Target, the replication protein A 14 kDa subunit-like protein of Centruroides: MDGYSNQTTKYRINGTLLPQYQGKNVCLLGYVIQRDPNGMSFKLKASDNQIVVIQMKEPIQDSLEGLVEVQGTVTPRNSVLCDHYIEFPTDMASNFDANLYNEAVQLMARYPNYYITF

Starting minibinder: MTLREALARASKNPEKREAAEKRFEEMGVDVDAPLTLERLAKWIINDSEYKEIAEKILREFEKELAKQ

Co-folded model of the target and the binder:
């Protein structure tokens, strides 16, 4: 396995793009705005200000707040089933330019064959 | 297009280009490798100091992709 030719594609998207990515692996960045008390879901405000439900496979064990990147699969109900998430430090969250990021995401969606890499 | 090429299009100031290149090399970015929109998106998340340059690079990327 060379890695390059067999990379799993994770599409970097915003909330509006979710219906187009059902069943696909996505990377969704946004701000945590609400957590369910049982720790099995939370709501994320994506870079286009759409509110997206994130479904957890295991209960959240730590605090979860601020800017978060969720990697997971888009469900038929347009939620994201979380495989993995990354929390960013507060200073990054404070300085994050959501509008500029969202423009990059929309360009990626328009030209998917040129720059999906990992 | 490489980061080096994108910076040349985004800024005519050699000192600013060199400073930005050094900053990205410190972050582990090879300035001569192909610059992708995924790398640019991660950069926008991680580096607020150079976001004005990142915006200009995004515009150059958009122009180049529109020619495809």
């Amino acid at each position: 396995m060379d890695g390059y030719s067999n990379q799993t594609t994770k599409y970097r998207i915003n909330g509006t793009l979710l219906p187009q990515y059902q069943g696909k692996n996505v990377c969704l960045l946004g701000y945590v705005i609400q957590r369910d008390p049982n720790g099995m879901s939370f709501k994320l405000k994506a870079s286009d200000n759409q509110i997206v439900v994130i479904q957890m496979k295991e209960p959240i064990q730590d605090s979860l707040e601020g800017l978060v990147e969720v990697q997971g699969t888009v469900t038929p109900r347009n939620s994201v089933l979380c495989d993995h998430y990354i929390e960013f430090p507060t200073d990054m969250a404070s300085n994050f330019d959501a509008n500029l990021y969202n423009e990059a995401v929309q360009l990626m969606a328009r030209y998917p064959n040129y720059y999906i890499t990992f | 297009m490489t980061l080096r090429e994108a910076l040349a299009r985004a800024s005519k100031n050699p000192e600013k280009r060199e400073a930005a290149e050094k900053r990205f090399e410190e972050m582990g970015v090879d300035v001569d490798a192909p610059l992708t929109l995924e790398r640019l998106a991660k950069w926008i998340i991680n580096d607020s100091e150079y976001k004005e340059i990142a915006e200009k690079i995004l515009r150059e990327f958009e122009k180049e992709l529109a020619k495809q």

All structures and outcomes described here are computed, and none rests on a measurement.

## Variant 1: position 38

The predicted binding outcome for arginine in place of the binder's Glu38, with the starting design as the reference, is a large loss. Glu38, in helix 3, forms a salt bridge with target Arg12 and lies against target Phe118. The variant yields no reliable model of the complex, plausibly because an attractive charge pair becomes a repulsive one.

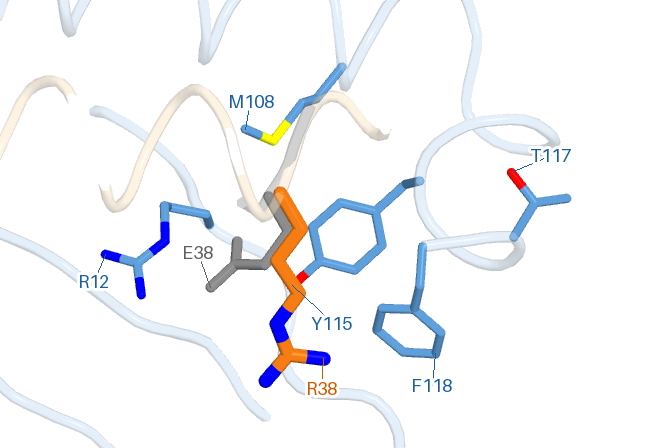
Arginine in place of Glu38 near target Arg12 and Phe118, with the old side chain gray, the new one orange and target residues blue. Each close-up shows one of several predicted models, with close polar atoms joined by dashes; only those that persist from model to model count as bonds in the text.

## Variant 2: position 58

The predicted effect of valine in place of Leu58 on binding is strongly negative. The leucine, in the binder's helix 4, rests on target Glu103 and Ala104, and without it the binding mode is uncertain. Valine is shorter and less suited to a helix, so it may fail to reach the target surface.

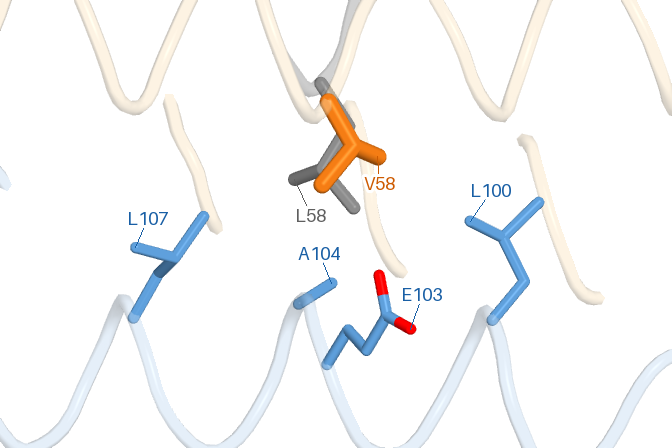
Valine in place of Leu58, with target Leu100, Glu103, Ala104 and Leu107.

## Variant 3: positions 38, 41 and 44

With aspartate in place of Glu38, histidine in place of Ala41 and valine in place of Ile44, predicted affinity goes down sharply. In the reference, these helix 3 residues meet target Arg12, Phe118, Leu100 and Tyr101. The variant cannot be placed with confidence. Two side chains shorten and one grows, and their effects cannot be separated.

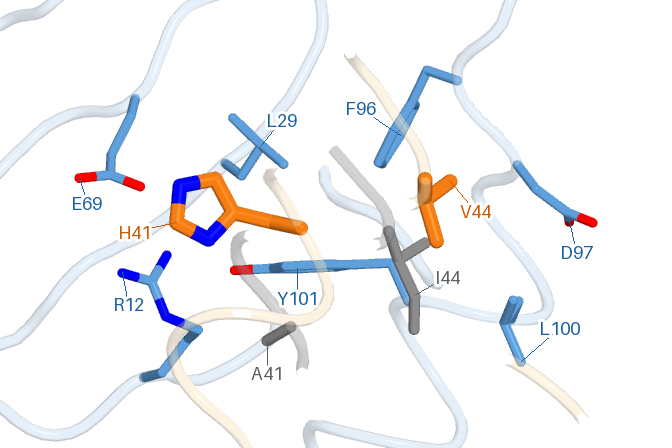
Histidine in place of Ala41 and valine in place of Ile44, near target Leu100 and Tyr101.

## Variant 4: position 42

Against the reference, arginine in place of Lys42 is a wash for predicted binding. The helix 3 lysine touches target Phe118, whereas the arginine sits near the like charge of target Arg12. Binder Met1, Asn46 and Phe61 gain contacts with target Phe118, Met92 and Ile116, respectively, which may offset that repulsion.

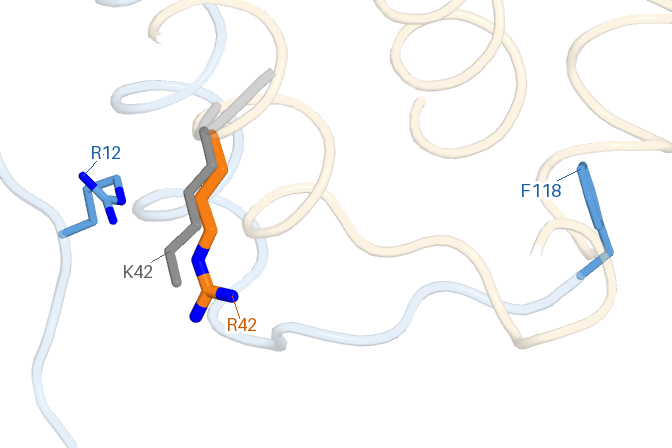
Arginine in place of Lys42, with target Arg12 and Phe118.

## Variant 5: position 55

The modelled effect of tyrosine in place of Glu55 on binding is neutral. Either side chain extends from helix 4 to target Leu100, so the ring appears to add little. Elsewhere, binder Asn46 gains contact with target Met92, and binder Glu38 loses its packing against target Arg12.

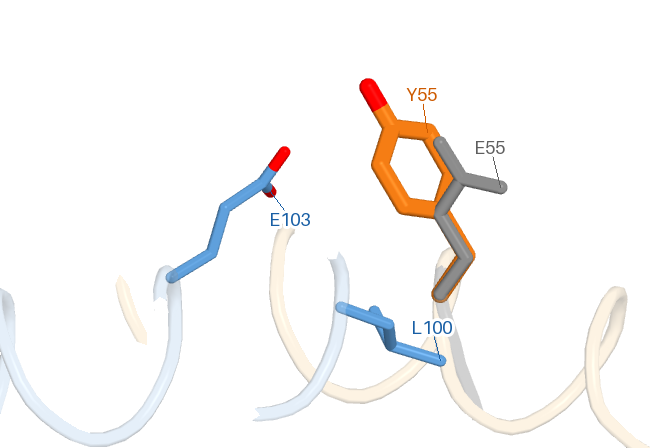
Tyrosine in place of Glu55, with target Leu100 and Glu103.

## Variant 6: position 41

With glycine in place of Ala41, predicted affinity falls steeply. The alanine's methyl group sits against target Tyr101, and the variant has no dependable bound structure. Glycine removes that small nonpolar contact and may also loosen the binder's helix 3.

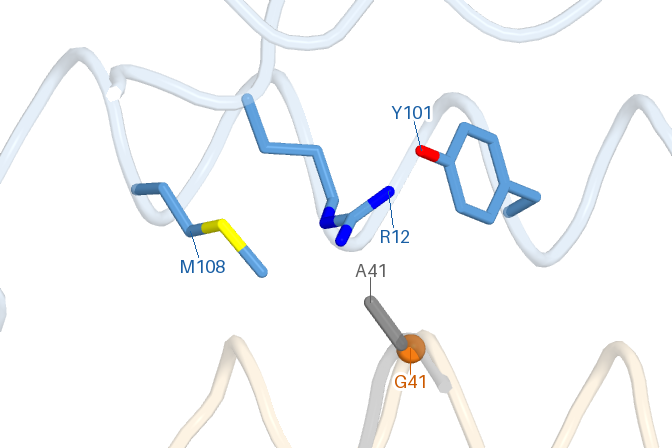
Glycine in place of Ala41, with target Arg12, Tyr101 and Met108.

## Variant 7: position 45

The computed binding outcome for lysine in place of Ile45 is a heavy loss relative to the reference. From helix 3, Ile45 enters a hydrophobic cluster of target Leu29, Phe88, Phe96 and Tyr101. No convincing complex emerges with lysine, probably because burying a charge among these side chains is costly.

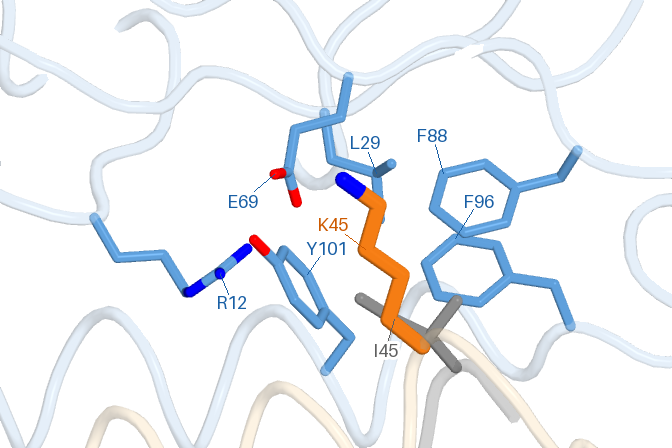
Lysine in place of Ile45, laid onto the reference pose, with target Leu29, Phe88, Phe96 and Tyr101.

## Variant 8: position 41

The expected effect of glutamate in place of Ala41 on binding is strongly negative. The variant's position on the target is unresolved. Together with the glycine result, this suggests that the space beside target Tyr101 suits a methyl group better than a long, charged side chain or none at all.

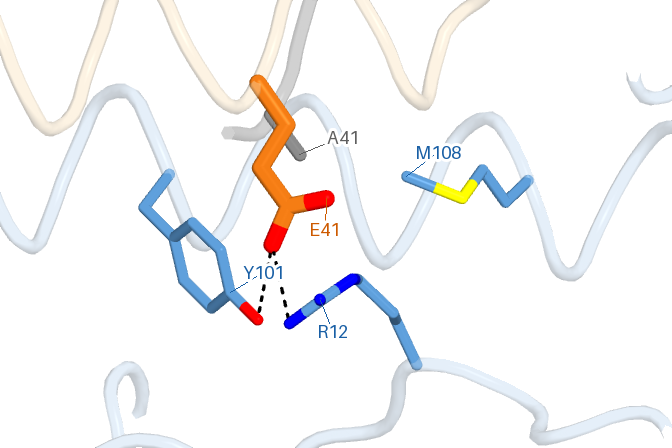
Glutamate in place of Ala41, with target Arg12, Tyr101 and Met108.

## Variant 9: position 47

With alanine in place of Asp47, predicted affinity goes up, and this variant becomes the reference. Neither residue, in the loop after helix 3, makes a persistent target contact. The only additions bring like charges together: binder Lys42 with target Arg12, and binder Glu62 with target Glu103. The contacts therefore do not explain the gain.

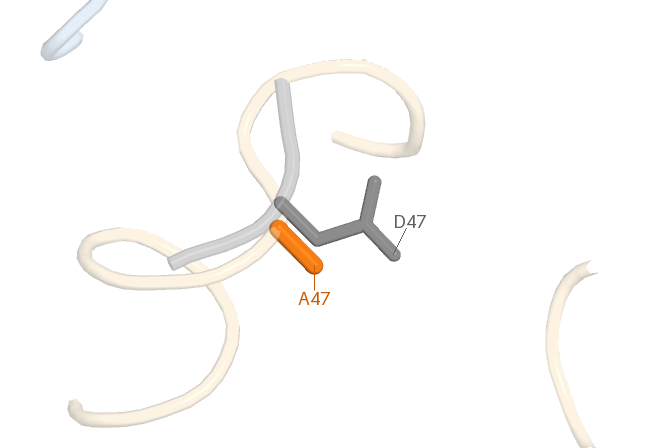
Alanine in place of Asp47, with no target residue close enough to be drawn.

## Variant 10: position 27

Compared with the new reference, phenylalanine in place of Met27 is a wash for predicted binding. Neither side chain at this helix 2 position touches the target consistently, which may be why the exchange matters little here.

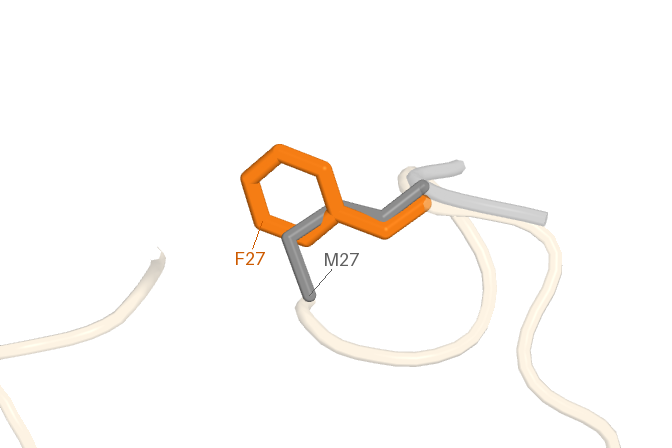
Phenylalanine in place of Met27, with no target residue near enough to show.

## Variant 11: position 34

The computed effect of histidine in place of Pro34 on binding is neutral. The loop proline only grazes target Thr117, and histidine makes no lasting contact, so little seems to be at stake. Binder Glu62 is also no longer close to target Glu103.

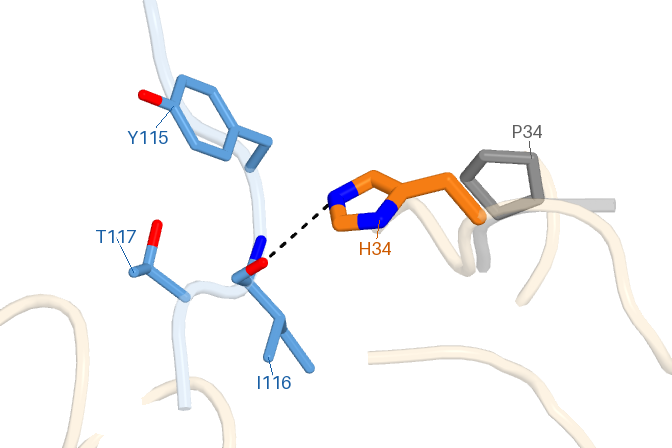
Histidine in place of Pro34, with target Tyr115, Ile116 and Thr117.

## Variant 12: position 46

With isoleucine in place of Asn46, predicted affinity rises substantially, and the variant becomes the reference. The helix 3 asparagine only brushes target Phe88 and Met92, whereas isoleucine settles against Met92. Binder Arg23 and Met27 also reach that methionine, and the like-charge pairing of binder Glu62 with target Glu103 disappears. A nonpolar side chain here probably helps helix 2 join the interface.

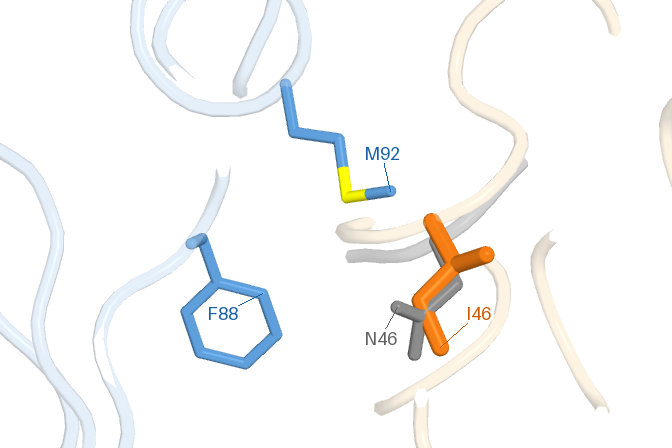
Isoleucine in place of Asn46, with target Phe88 and Met92.

## Variant 13: position 61

The predicted binding outcome for leucine in place of Phe61 is a large loss against the reference. The helix 4 phenylalanine contacts target Ile116, while leucine meets target Phe118 instead. Binder Arg23 and Met27 both lose target Met92, and Met27 also loses target Phe88. The larger ring may help maintain the arrangement that keeps helix 2 engaged.

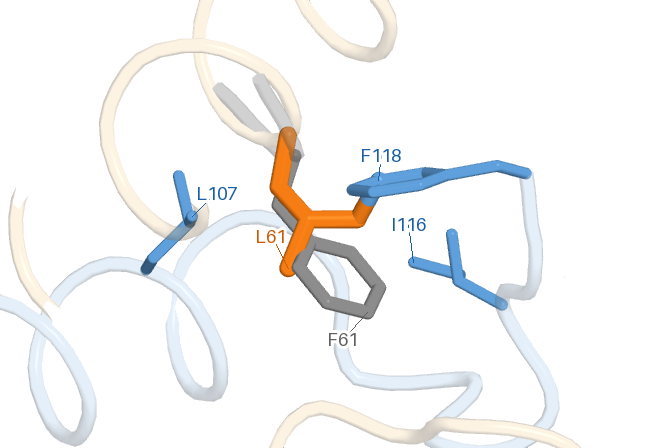
Leucine in place of Phe61, with target Leu107, Ile116 and Phe118.

## Variant 14: position 65

The modelled effect of methionine in place of Leu65 on binding is strongly negative. Near the end of helix 4, both residues touch target Leu107 and Tyr111, but methionine trades target Ile116 for Tyr114. Binder Arg23 also loses target Met92, and binder Met27 loses target Phe88. The more flexible side chain may anchor the helix less firmly, although the local contacts hardly account for so large a drop.

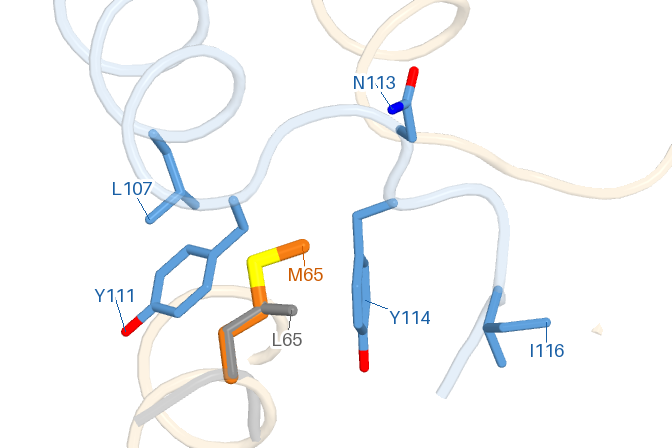
Methionine in place of Leu65, with target Leu107, Tyr111, Tyr114 and Ile116.

## Variant 15: positions 45, 58 and 62

With methionine in place of Ile45, tyrosine in place of Leu58 and glutamine in place of Glu62, predicted affinity drops sharply. The mutations alter the side chains facing the target's hydrophobic cluster and its Glu103 and Ala104. They also remove the charge with which binder Glu62, lying on target Leu107, pairs with target Arg110. No reliable complex results, and the loss cannot be assigned to one mutation.

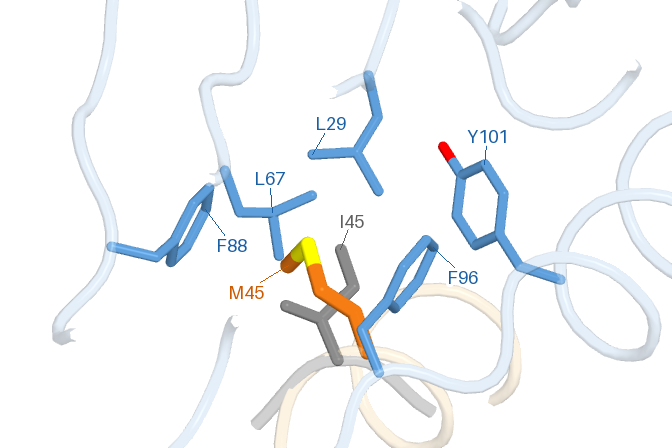
Methionine in place of Ile45, with target Leu29, Phe88, Phe96 and Tyr101.

## Variant 16: positions 27, 43 and 48

The predicted binding outcome for phenylalanine in place of Met27, phenylalanine in place of Trp43 and proline in place of Ser48 is a gain, and all three carry into the new reference. Binder Phe27 keeps the methionine's contacts with target Phe88 and Met92 and adds target Ile86. Position 43, in helix 3, still has no regular target contact, and loop position 48 stays on target Asn95. Binder Thr36 gains target Tyr115.

Phe27 may count for more now that helix 2 meets the target, but it is neutral alone in variant 10, and the credit here belongs to the set.

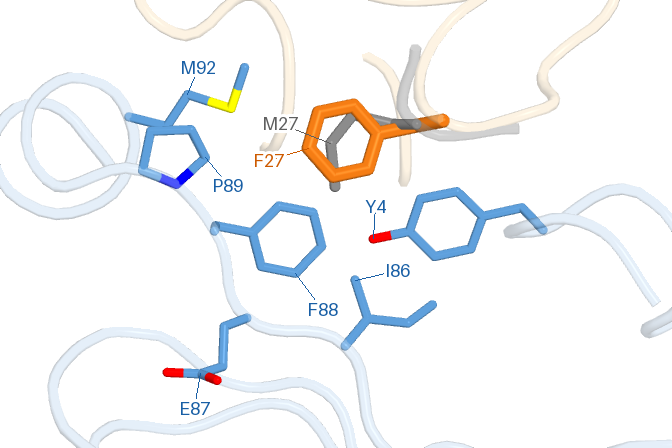
Phenylalanine in place of Met27, with target Ile86, Phe88 and Met92.

## Variant 17: position 55

The expected effect of leucine in place of Glu55 on binding is neutral. Leucine retains the contact with target Leu100, while binder Thr36 loses target Tyr115. As with tyrosine, a more hydrophobic side chain brings no evident benefit here.

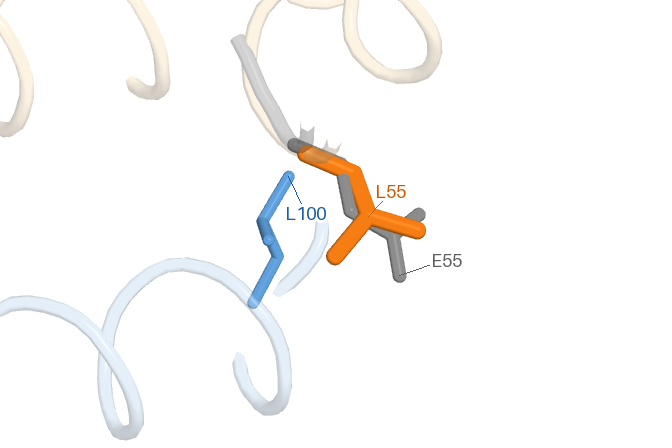
Leucine in place of Glu55, with target Leu100.

## Variant 18: position 41

With glutamate in place of Ala41 in the current reference, predicted affinity goes down, though less than in variant 8. Glutamate keeps target Tyr101, adds target Ala104 and Val105, and forms a salt bridge with target Arg12 as binder Glu38 loses its own. Binder Ile46 and Pro48 gain contact with target Met92, while binder Arg23 loses it. The salt bridge thus only changes partners, and the charge beside nonpolar residues probably carries a cost.

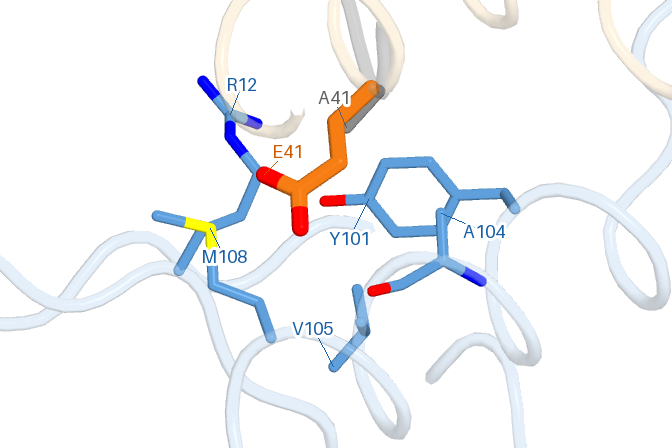
Glutamate in place of Ala41, with target Arg12, Tyr101, Ala104 and Val105.

## Variant 19: position 65

Relative to the reference, phenylalanine in place of Leu65 is a wash for predicted binding. Both residues contact target Leu107, Tyr111 and Tyr114, while binder Pro34 and Thr36 lose target Thr117 and Tyr115, respectively. Methionine reaches the same three partners in variant 14 yet fares poorly, so shape or rigidity may matter more than which residues are touched.

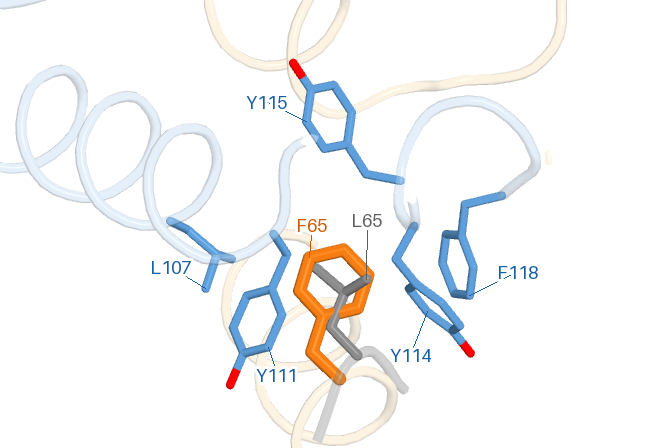
Phenylalanine in place of Leu65, with target Leu107, Tyr111 and Tyr114.

## What the predictions favor

The best design is variant 16, which has a confidently modelled interface and far better predicted binding than the start. It carries Phe27, Phe43, Ile46, Ala47 and Pro48.

Final sequence: MTLREALARASKNPEKREAAEKRFEEFGVDVDAPLTLERLAKFIIIAPEYKEIAEKILREFEKELAKQ

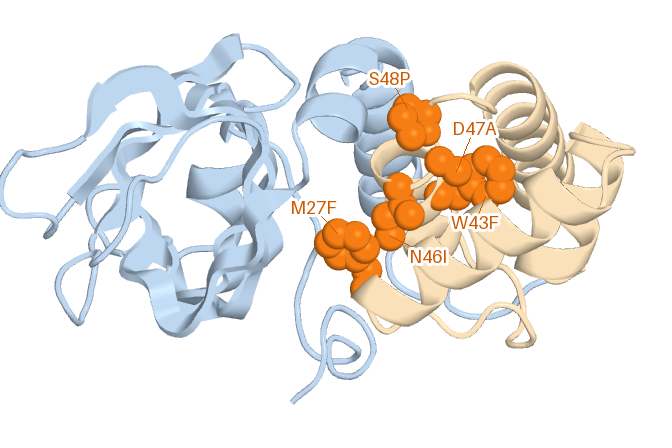
The final complex, with the target pale blue, the binder pale orange and side chains that differ from the start shown as orange spheres.

The predictions favor a largely nonpolar face on the binder's helices 3 and 4. Binder Ile45 occupies the cluster of target Leu29, Phe88 and Tyr101, with Ala41 and Ile44 alongside Tyr101. Position 58 favors leucine against target Glu103 and Ala104, position 61 favors phenylalanine, and position 65 accepts leucine or phenylalanine beside target Leu107, Tyr111 and Tyr114. Binder Glu38 supplies a negative partner for target Arg12, while binder Lys51 and Arg59 pair with target Asp97 and Glu103, although those two pairs are untested.

The largest predicted gain comes from isoleucine at binder position 46, apparently by extending the interface around target Met92. In the final model, binder Arg23 and Phe27 cover that methionine, while Ile46 itself makes no steady contact. Alanine at 47 is also favored, for unclear reasons, and positions 34, 42 and 55 tolerate the mutations tried.

The predictions argue against a positive charge at binder position 38, a buried charge at 45, glycine or glutamate at 41, smaller side chains at 58 and 61, and methionine at 65.